# Mutating a minibinder against a pyridoxamine 5'-phosphate oxidase family protein

The target is a pyridoxamine 5'-phosphate oxidase family protein from Actinophytocola sp., or possibly one domain of it.

Target sequence: MTSDEVAAFLAEGKTANLATIGPNGRPHLTALWYVPNGEVIETWTFAKSQKAANLQRLPQATILVETGDSYEKLRGVSMECDVELVTDVERITAIGQQLMHRYNDNPEIATSASQFVRLQAPKRVGLICRPTKIVSWDHSKLAGTY

Starting binder: GEERLFRRVLRFLSRDRRLQRILARMLASPNPEPIRREATRYFARNFLGGIDDPEDRRIAARDLAAFILVLRSEPDVSVPDFLASLED

Folding the sequences together gives this model.
Amino acid sequence: MTSDEVAAFLAEGKTANLATIGPNGRPHLTALWYVPNGEVIETWTFAKSQKAANLQRLPQATILVETGDSYEKLRGVSMECDVELVTDVERITAIGQQLMHRYNDNPEIATSASQFVRLQAPKRVGLICRPTKIVSWDHSKLAGTY
Amino acid sequence: GEERLFRRVLRFLSRDRRLQRILARMLASPNPEPIRREATRYFARNFLGGIDDPEDRRIAARDLAAFILVLRSEPDVSVPDFLASLED
């Protein structure tokens, strides 16, 4: 994929798989929602979570976003990222609000979720994941390959 | 009004172990939608039935849907820990 195609793929609102480096070098892997800004990934997690602890010690992650239920439909992006940890409550609140609007089709419910987002923001950390290396694939571009 | 009702919804969520178990099943499922509907029906029967005002019932139902939305944003957190994060 080109850079513009990667940004469009990330904009489709899929689930991200986030890998961080745990104690003794063991990978910690979880699924979470995200807000894309071009190829940059923004999200949040609880400050006391294992992924937050891992990133405080070593602020490097790999992010996988992928889709497809058959070989011809496989599309994906794998990103090595440097991660900025955000502790400013207003920035964390903004990320949380964008997540609620992005992953819900009913704006009334997403707007109502702001009550819960504001209660949680002081106990969360924002994650700004800036890619340093991107690998991508799009098997739909195999059309006409025999 | 809405703030008092919101606090009643939070109190119910924090105290009702059966609803918490349904929500934990939802978070663990590769197909969460039927379980989300089960949680919604349970809440209607066990919380909304005690509310006389139809508008308050609508608001409380909306608050549950909003809670579930925020809960799903990071599914690897336990429901009890998530609920504790909403207290002071």
């Amino acid at each position: 994929m080109t850079s513009d195609e990667v940004a469009a793929f990330l904009a489709e609102g899929k689930t991200a798989n986030l890998a961080t480096i745990g104690p003794n070098g063991r990978p910690h892997l979880t699924a979470l929602w995200y807000v894309p800004n071009g190829e940059v990934i923004e999200t949040w997690t609880f400050a006391k979570s294992q992924k937050a602890a891992n990133l405080q010690r070593l602020p490097q992650a790999t992010i996988l976003v992928e889709t497809g239920d058959s070989y011809e439909k496989l599309r994906g992006v794998s990103m090595e990222c440097d991660v900025e940890l955000v502790t400013d409550v207003e920035r964390i609140t903004a990320i949380g609000q964008q997540l609620m609007h992005r992953y819900n089709d009913n704006p009334e419910i997403a707007t109502s979720a702001s009550q819960f987002v504001r209660l949680q923001a002081p106990k969360r950390v924002g994650l700004i994941c800036r890619p340093t290396k991107i690998v991508s694939w799009d098997h739909s571009k195999l059309a006409g390959t025999y | 009004g809405e703030e008092r009702l919101f606090r009643r919804v939070l109190r119910f969520l924090s105290r009702d172990r059966r609803l918490q178990r349904i929500l934990a099943r939802m978070l663990a499922s590769p197909n969460p939608e039927p379980i989300r509907r089960e949680a919604t029906r349970y809440f209607a029967r066990n919380f909304l039935g005690g509310i006389d005002d139809p508008e308050d019932r609508r608001i409380a139902a909306r608050d549950l849907a909003a809670f579930i939305l925020v809960l799903r944003s990071e599914p690897d957190v336990s429901v009890p820990d998530f609920l504790a994060s909403l207290e002071d």

All structures and changes in binding described here come from computation, not from measurement.

## 1. V70->G

V70->G is predicted to be very damaging. In the binder's fourth helix, V70 rests against the target's M100, A113 and F116, whereas glycine only grazes M100. Removing the side chain probably leaves this hydrophobic patch unfilled, and glycine may also loosen the helix.

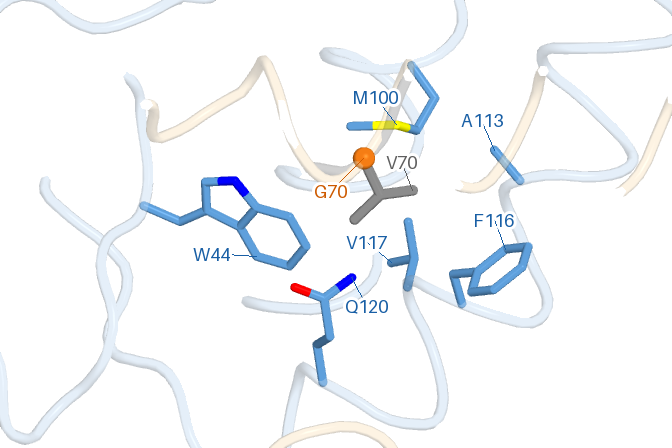
V70->G near target M100, A113 and F116, with the old side chain in gray, the new one in orange and target residues in blue. In every panel, a dashed line is a polar contact in that particular model; some don't hold up in repeat predictions, and the text doesn't count them.

## 2. S73->Y

With S73->Y, predicted affinity falls sharply. The serine, also in helix 4, lies against target W33. Tyrosine keeps that contact, reaches target L99 and M100, and hydrogen bonds to the M100 backbone, while binder D63 loses its hydrogen bond to target Q115. The added contacts do not explain the loss, though the ring may be too bulky to let the helix settle.

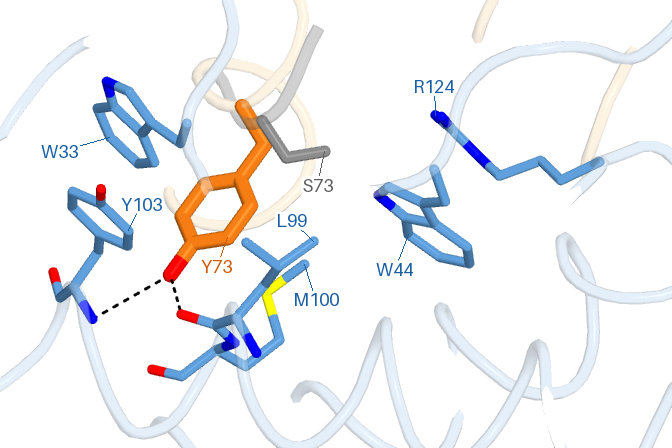
S73->Y with target W33, L99 and M100.

## 3. L10->V, L69->I and S85->A

The mutant combining L10->V, L69->I and S85->A is predicted to bind worse. In helix 1, V10 touches target L119 as well as F116. In helix 4, I69 trades target M100 for I109. In helix 5, alanine gives up serine's hydrogen bonds to target Q120 and K123. Binder R58 also loses its salt bridge to target E108. The missing polar contacts may matter, but no single mutation can be blamed.

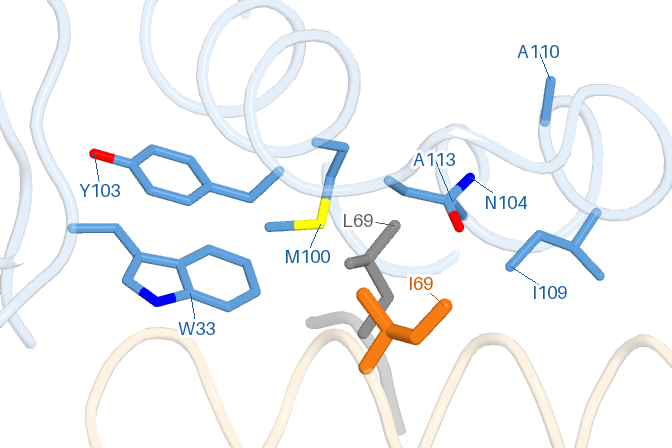
L69->I with target W33, M100, N104 and I109.

## 4. R62->S

R62->S is predicted to be advantageous, and this mutant becomes the current lead. Arginine in helix 4 lies along target E108 and S112, and serine retains just the hydrogen bond to S112. Further along, binder S73 gains a backbone-to-backbone hydrogen bond with target W33, while binder E74 and P75 settle against target K51 and A31. A few other contacts fade, but the shorter side chain may let the helix and following loop sit better.

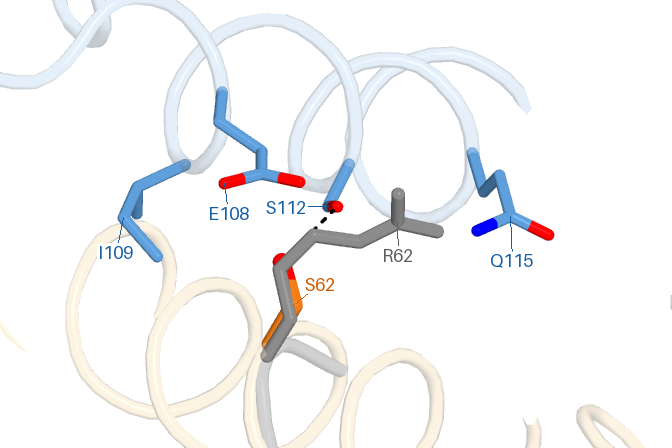
R62->S with target E108 and S112.

## 5. A24->S

A24->S leaves predicted affinity about the same, so the current lead stays. Neither residue at this helix 2 position makes lasting contact with the target.

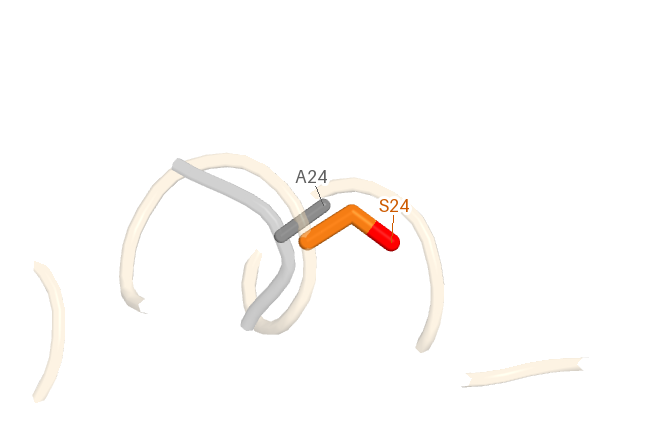
A24->S, with no target residue near enough to draw.

## 6. R7->Q, D63->N and L86->Y

Predicted affinity rises with R7->Q, D63->N and L86->Y, and all three are carried forward. Position 7 makes no lasting target contact, and N63 loses the aspartate's hydrogen bond to target Q115. In helix 5, Y86 preserves leucine's packing against target F116, L119 and Q120, and adds hydrogen bonds to Q120 and the F116 backbone. A ring with a polar tip plausibly suits this partly polar surface, although its contribution is not isolated.

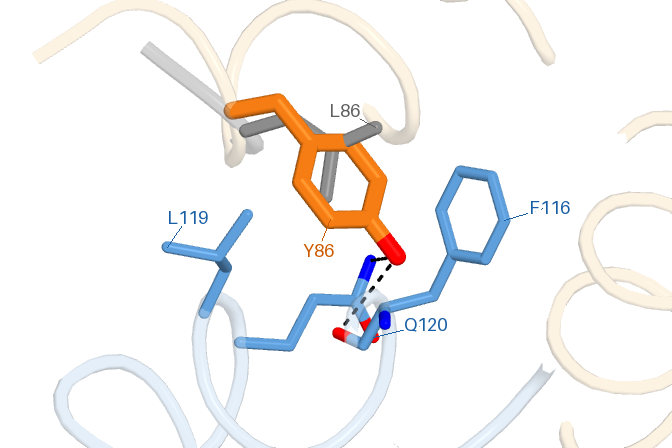
L86->Y with target F116, L119 and Q120.

## 7. F67->S, E74->K and P75->A

Together, F67->S, E74->K and P75->A are predicted to be severely damaging. In the loop after helix 4, E74 forms salt bridges with target K51 and R124 and hydrogen bonds to T45 and the F46 backbone. Lysine loses all of these and brings a positive charge to a positive site, which is the likeliest cause. S67 still touches target F116, but A75 slips away from target A31, and the backbone bond between binder S73 and target W33 disappears.

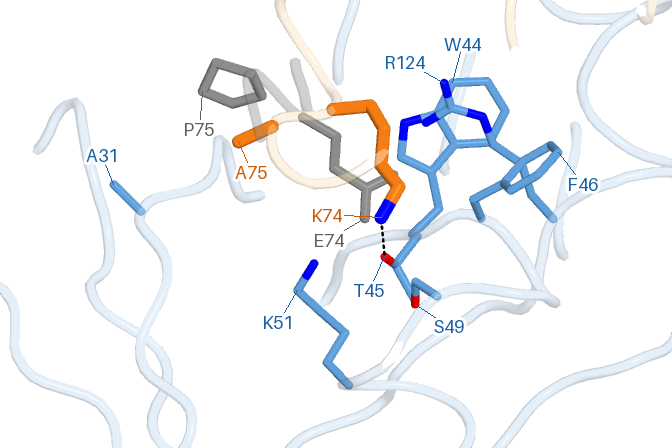
E74->K and P75->A with target A31, T45, F46, K51 and R124.

## 8. G1->S, A66->G and D76->S

G1->S, A66->G and D76->S are predicted to be tolerated, with no clear gain, and are not kept. Position 1 does not engage the target. In helix 4, A66 fits against target S112, A113 and F116, which glycine only brushes. In the loop, S76 keeps contact with target T30 but loses the salt bridge to K51, suggesting that this bridge is dispensable unless another mutation compensates.

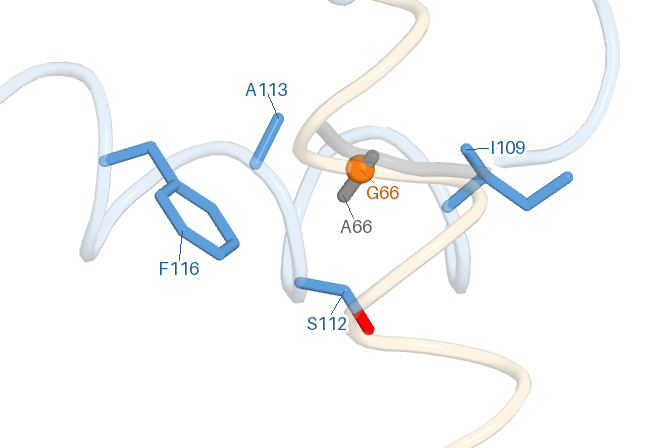
A66->G with target I109, S112, A113 and F116.

## 9. L10->V

On its own, L10->V lowers predicted affinity. In the current lead, L10 hardly reaches target F116, and valine actually makes firmer contact, so the contacts do not account for the result. Valine's lower preference for helices is one possible reason.

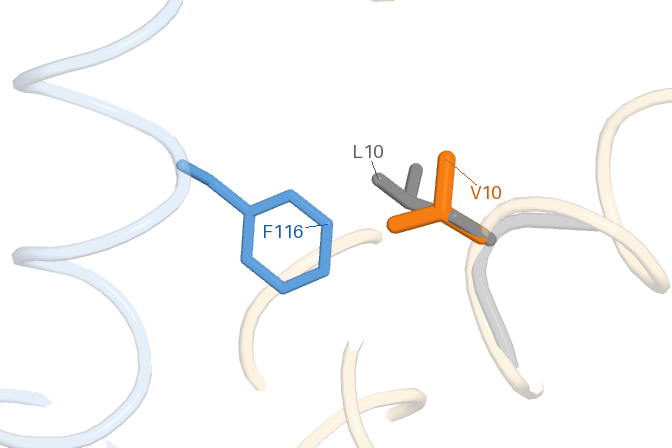
L10->V with target F116.

## 10. L10->V, S62->T and E74->Q

A mutant carrying L10->V, S62->T and E74->Q is predicted to bind much worse. Q74 still hydrogen bonds to target T45 and R124, but without a charge it forms no salt bridges. T62 exchanges the hydrogen bond to target S112 for packing against E108 and I109, and binder S73 loses its bonds to target W33 and W44. The lost charge probably matters, though V10, here only grazing target F116 and L119, is already unfavorable alone.

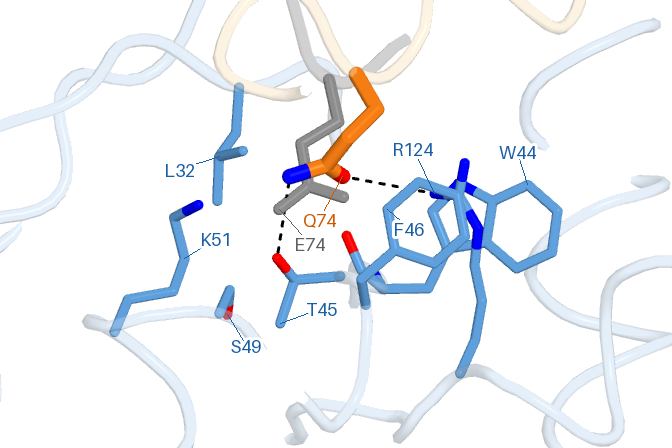
E74->Q with target T45, F46, K51 and R124.

## 11. F6->Y, R72->I and E74->L

Predicted affinity drops steeply with F6->Y, R72->I and E74->L. In helix 1, Y6 keeps target Q115 and L119 but loses F116, while I72 lies against target W33 as arginine did. L74 merely touches target R124, with no hydrogen bonds or salt bridges, and binder S73 again loses its bonds. Lysine, glutamine and leucine at 74 each come with other mutations, but together they suggest that this site needs a negative charge.

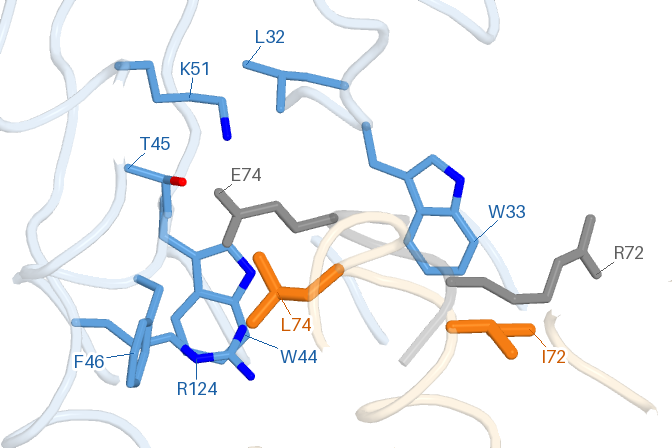
E74->L and R72->I with target W33, T45, K51 and R124.

## 12. D56->E

D56->E is predicted to be neutral and is not adopted. It preserves the charge at a helix 4 position where neither residue holds on to the target.

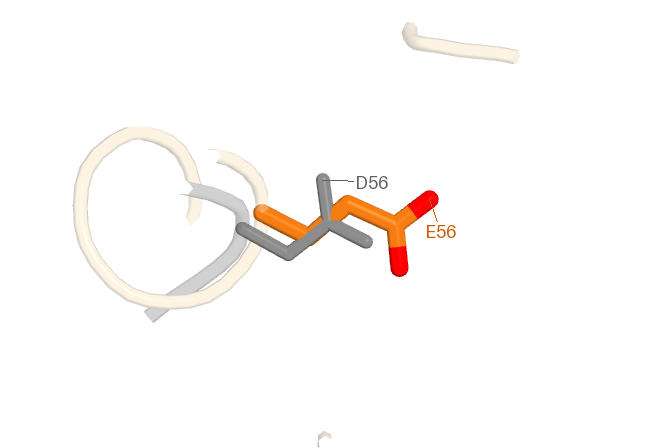
D56->E, with no target residue within drawing range.

## 13. L10->M, V70->F and A84->V

The combination of L10->M, V70->F and A84->V is predicted to be highly damaging. In the current lead, V70 touches target W44 and M100, and phenylalanine extends to A113, F116 and V117 too. M10 meets target F116, and position 84 still only skims target K123. However, binder S73 loses its hydrogen bonds and binder R58 its salt bridge, so the large ring may wedge helix 4 out of place.

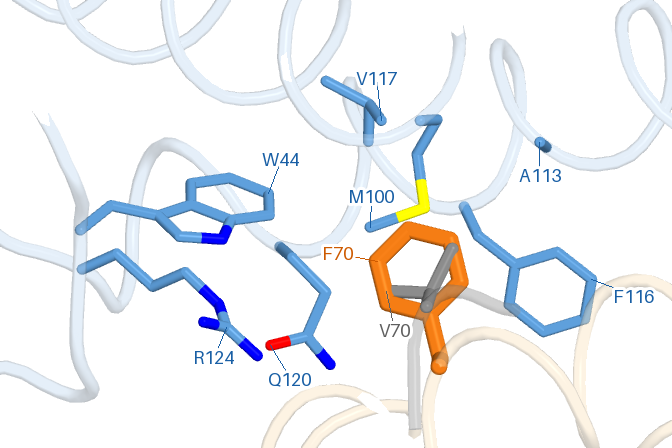
V70->F with target W44, M100, A113, F116 and V117.

## 14. A66->G, F82->Q and A84->R

With A66->G, F82->Q and A84->R, the design is predicted to bind better and becomes the current lead. In helix 5, Q82 keeps phenylalanine's contact with target F46 and replaces packing on Q120 with a hydrogen bond. R84 hardly touches target K123, and G66 again makes only light contact. Elsewhere, binder L13, S62 and L69 gain contacts with target F116, E108 and I109 respectively, while binder Y86 loses its bond to the F116 backbone. Pairing the two glutamines may help, but the credit belongs to the set.

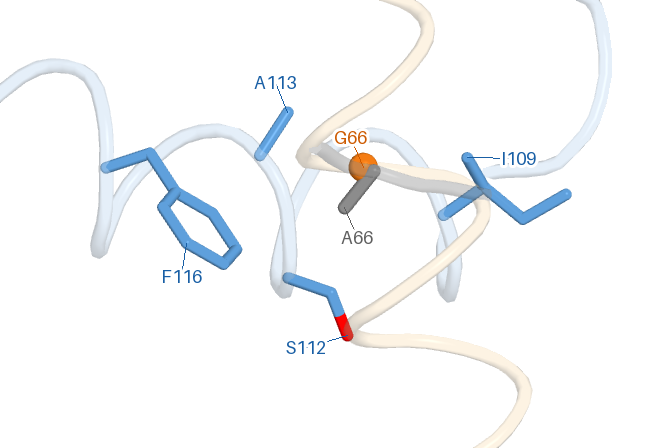
A66->G with target I109, S112, A113 and F116.

## 15. L69->N, V70->M and D76->N

L69->N, V70->M and D76->N bring a large fall in predicted affinity. N69 hydrogen bonds to target N104 but abandons leucine's hydrophobic contacts with M100 and I109. M70 spreads from target M100 to W44, F116, V117 and Q120, and N76 swaps the salt bridge to target K51 for a hydrogen bond. Crowding at 70 and lost packing at 69 are both plausible causes.

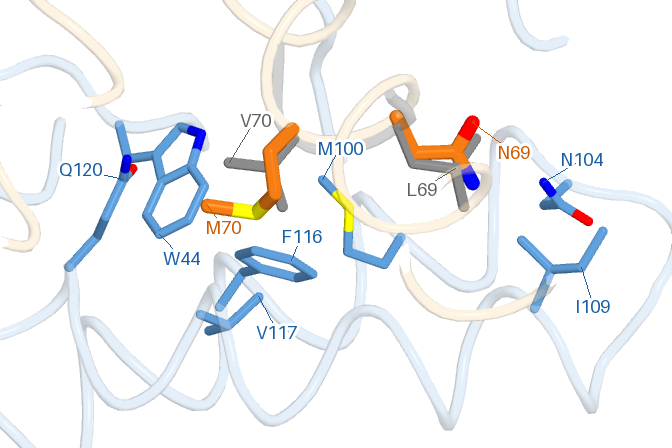
V70->M and L69->N with target W44, M100, N104, I109 and F116.

## 16. P75->I

P75->I is predicted to bind worse. Both residues only brush the target near A31, but with isoleucine, binder S73 loses its backbone bond to target W33 and binder Q82 its bond to target Q120. That S73 bond also vanished in the mutant with alanine at 75, so proline's rigid ring may hold the loop in shape.

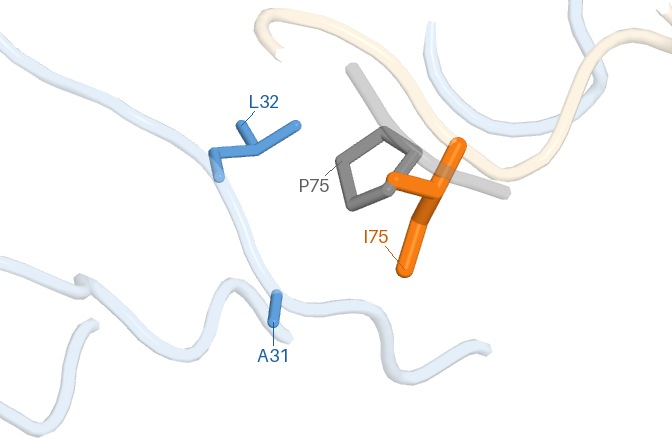
P75->I with target A31 and L32.

## What the predictions favor

The best design is mutant 14, which carries R7->Q, R62->S, D63->N, A66->G, F82->Q, A84->R and L86->Y. It is predicted to bind far better than the starting binder, and its modelled interface is a confident one.

Final binder: GEERLFQRVLRFLSRDRRLQRILARMLASPNPEPIRREATRYFARNFLGGIDDPEDRRIAASNLAGFILVLRSEPDVSVPDQLRSYED

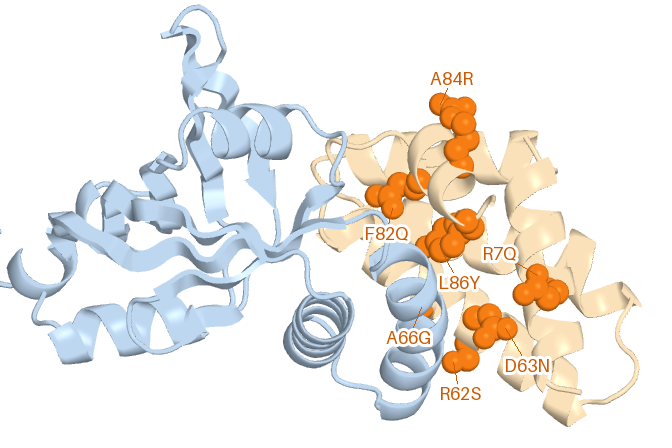
The final complex, with the target in pale blue, the binder in pale orange and side chains that differ from the start as orange spheres.

The predictions favor a binder whose fourth helix and following loop carry much of the interface. Glutamate at 74 pairs with target K51 and R124, flanked by a small serine at 73 that bonds to target W33 and W44, and by proline at 75. The hydrophobic surface around target M100 appears to want a modest valine at 70 and leucine at 69, while serine is preferred to arginine at 62, beside target S112.

On the neighboring surface, binder F6, L13, F67 and Y86 cover target F116. Side chains able to hydrogen bond at 82, 85 and 86 appear to suit target Q120, though they were only changed alongside other positions.

The changes to avoid are removing the negative charge at 74, putting glycine or a bulky residue at 70, enlarging 73 to tyrosine, replacing proline at 75, and using valine at 10. Added contacts are a poor guide here, since the mutants with larger side chains at 70 or 73 touch more of the target yet are predicted to bind much worse.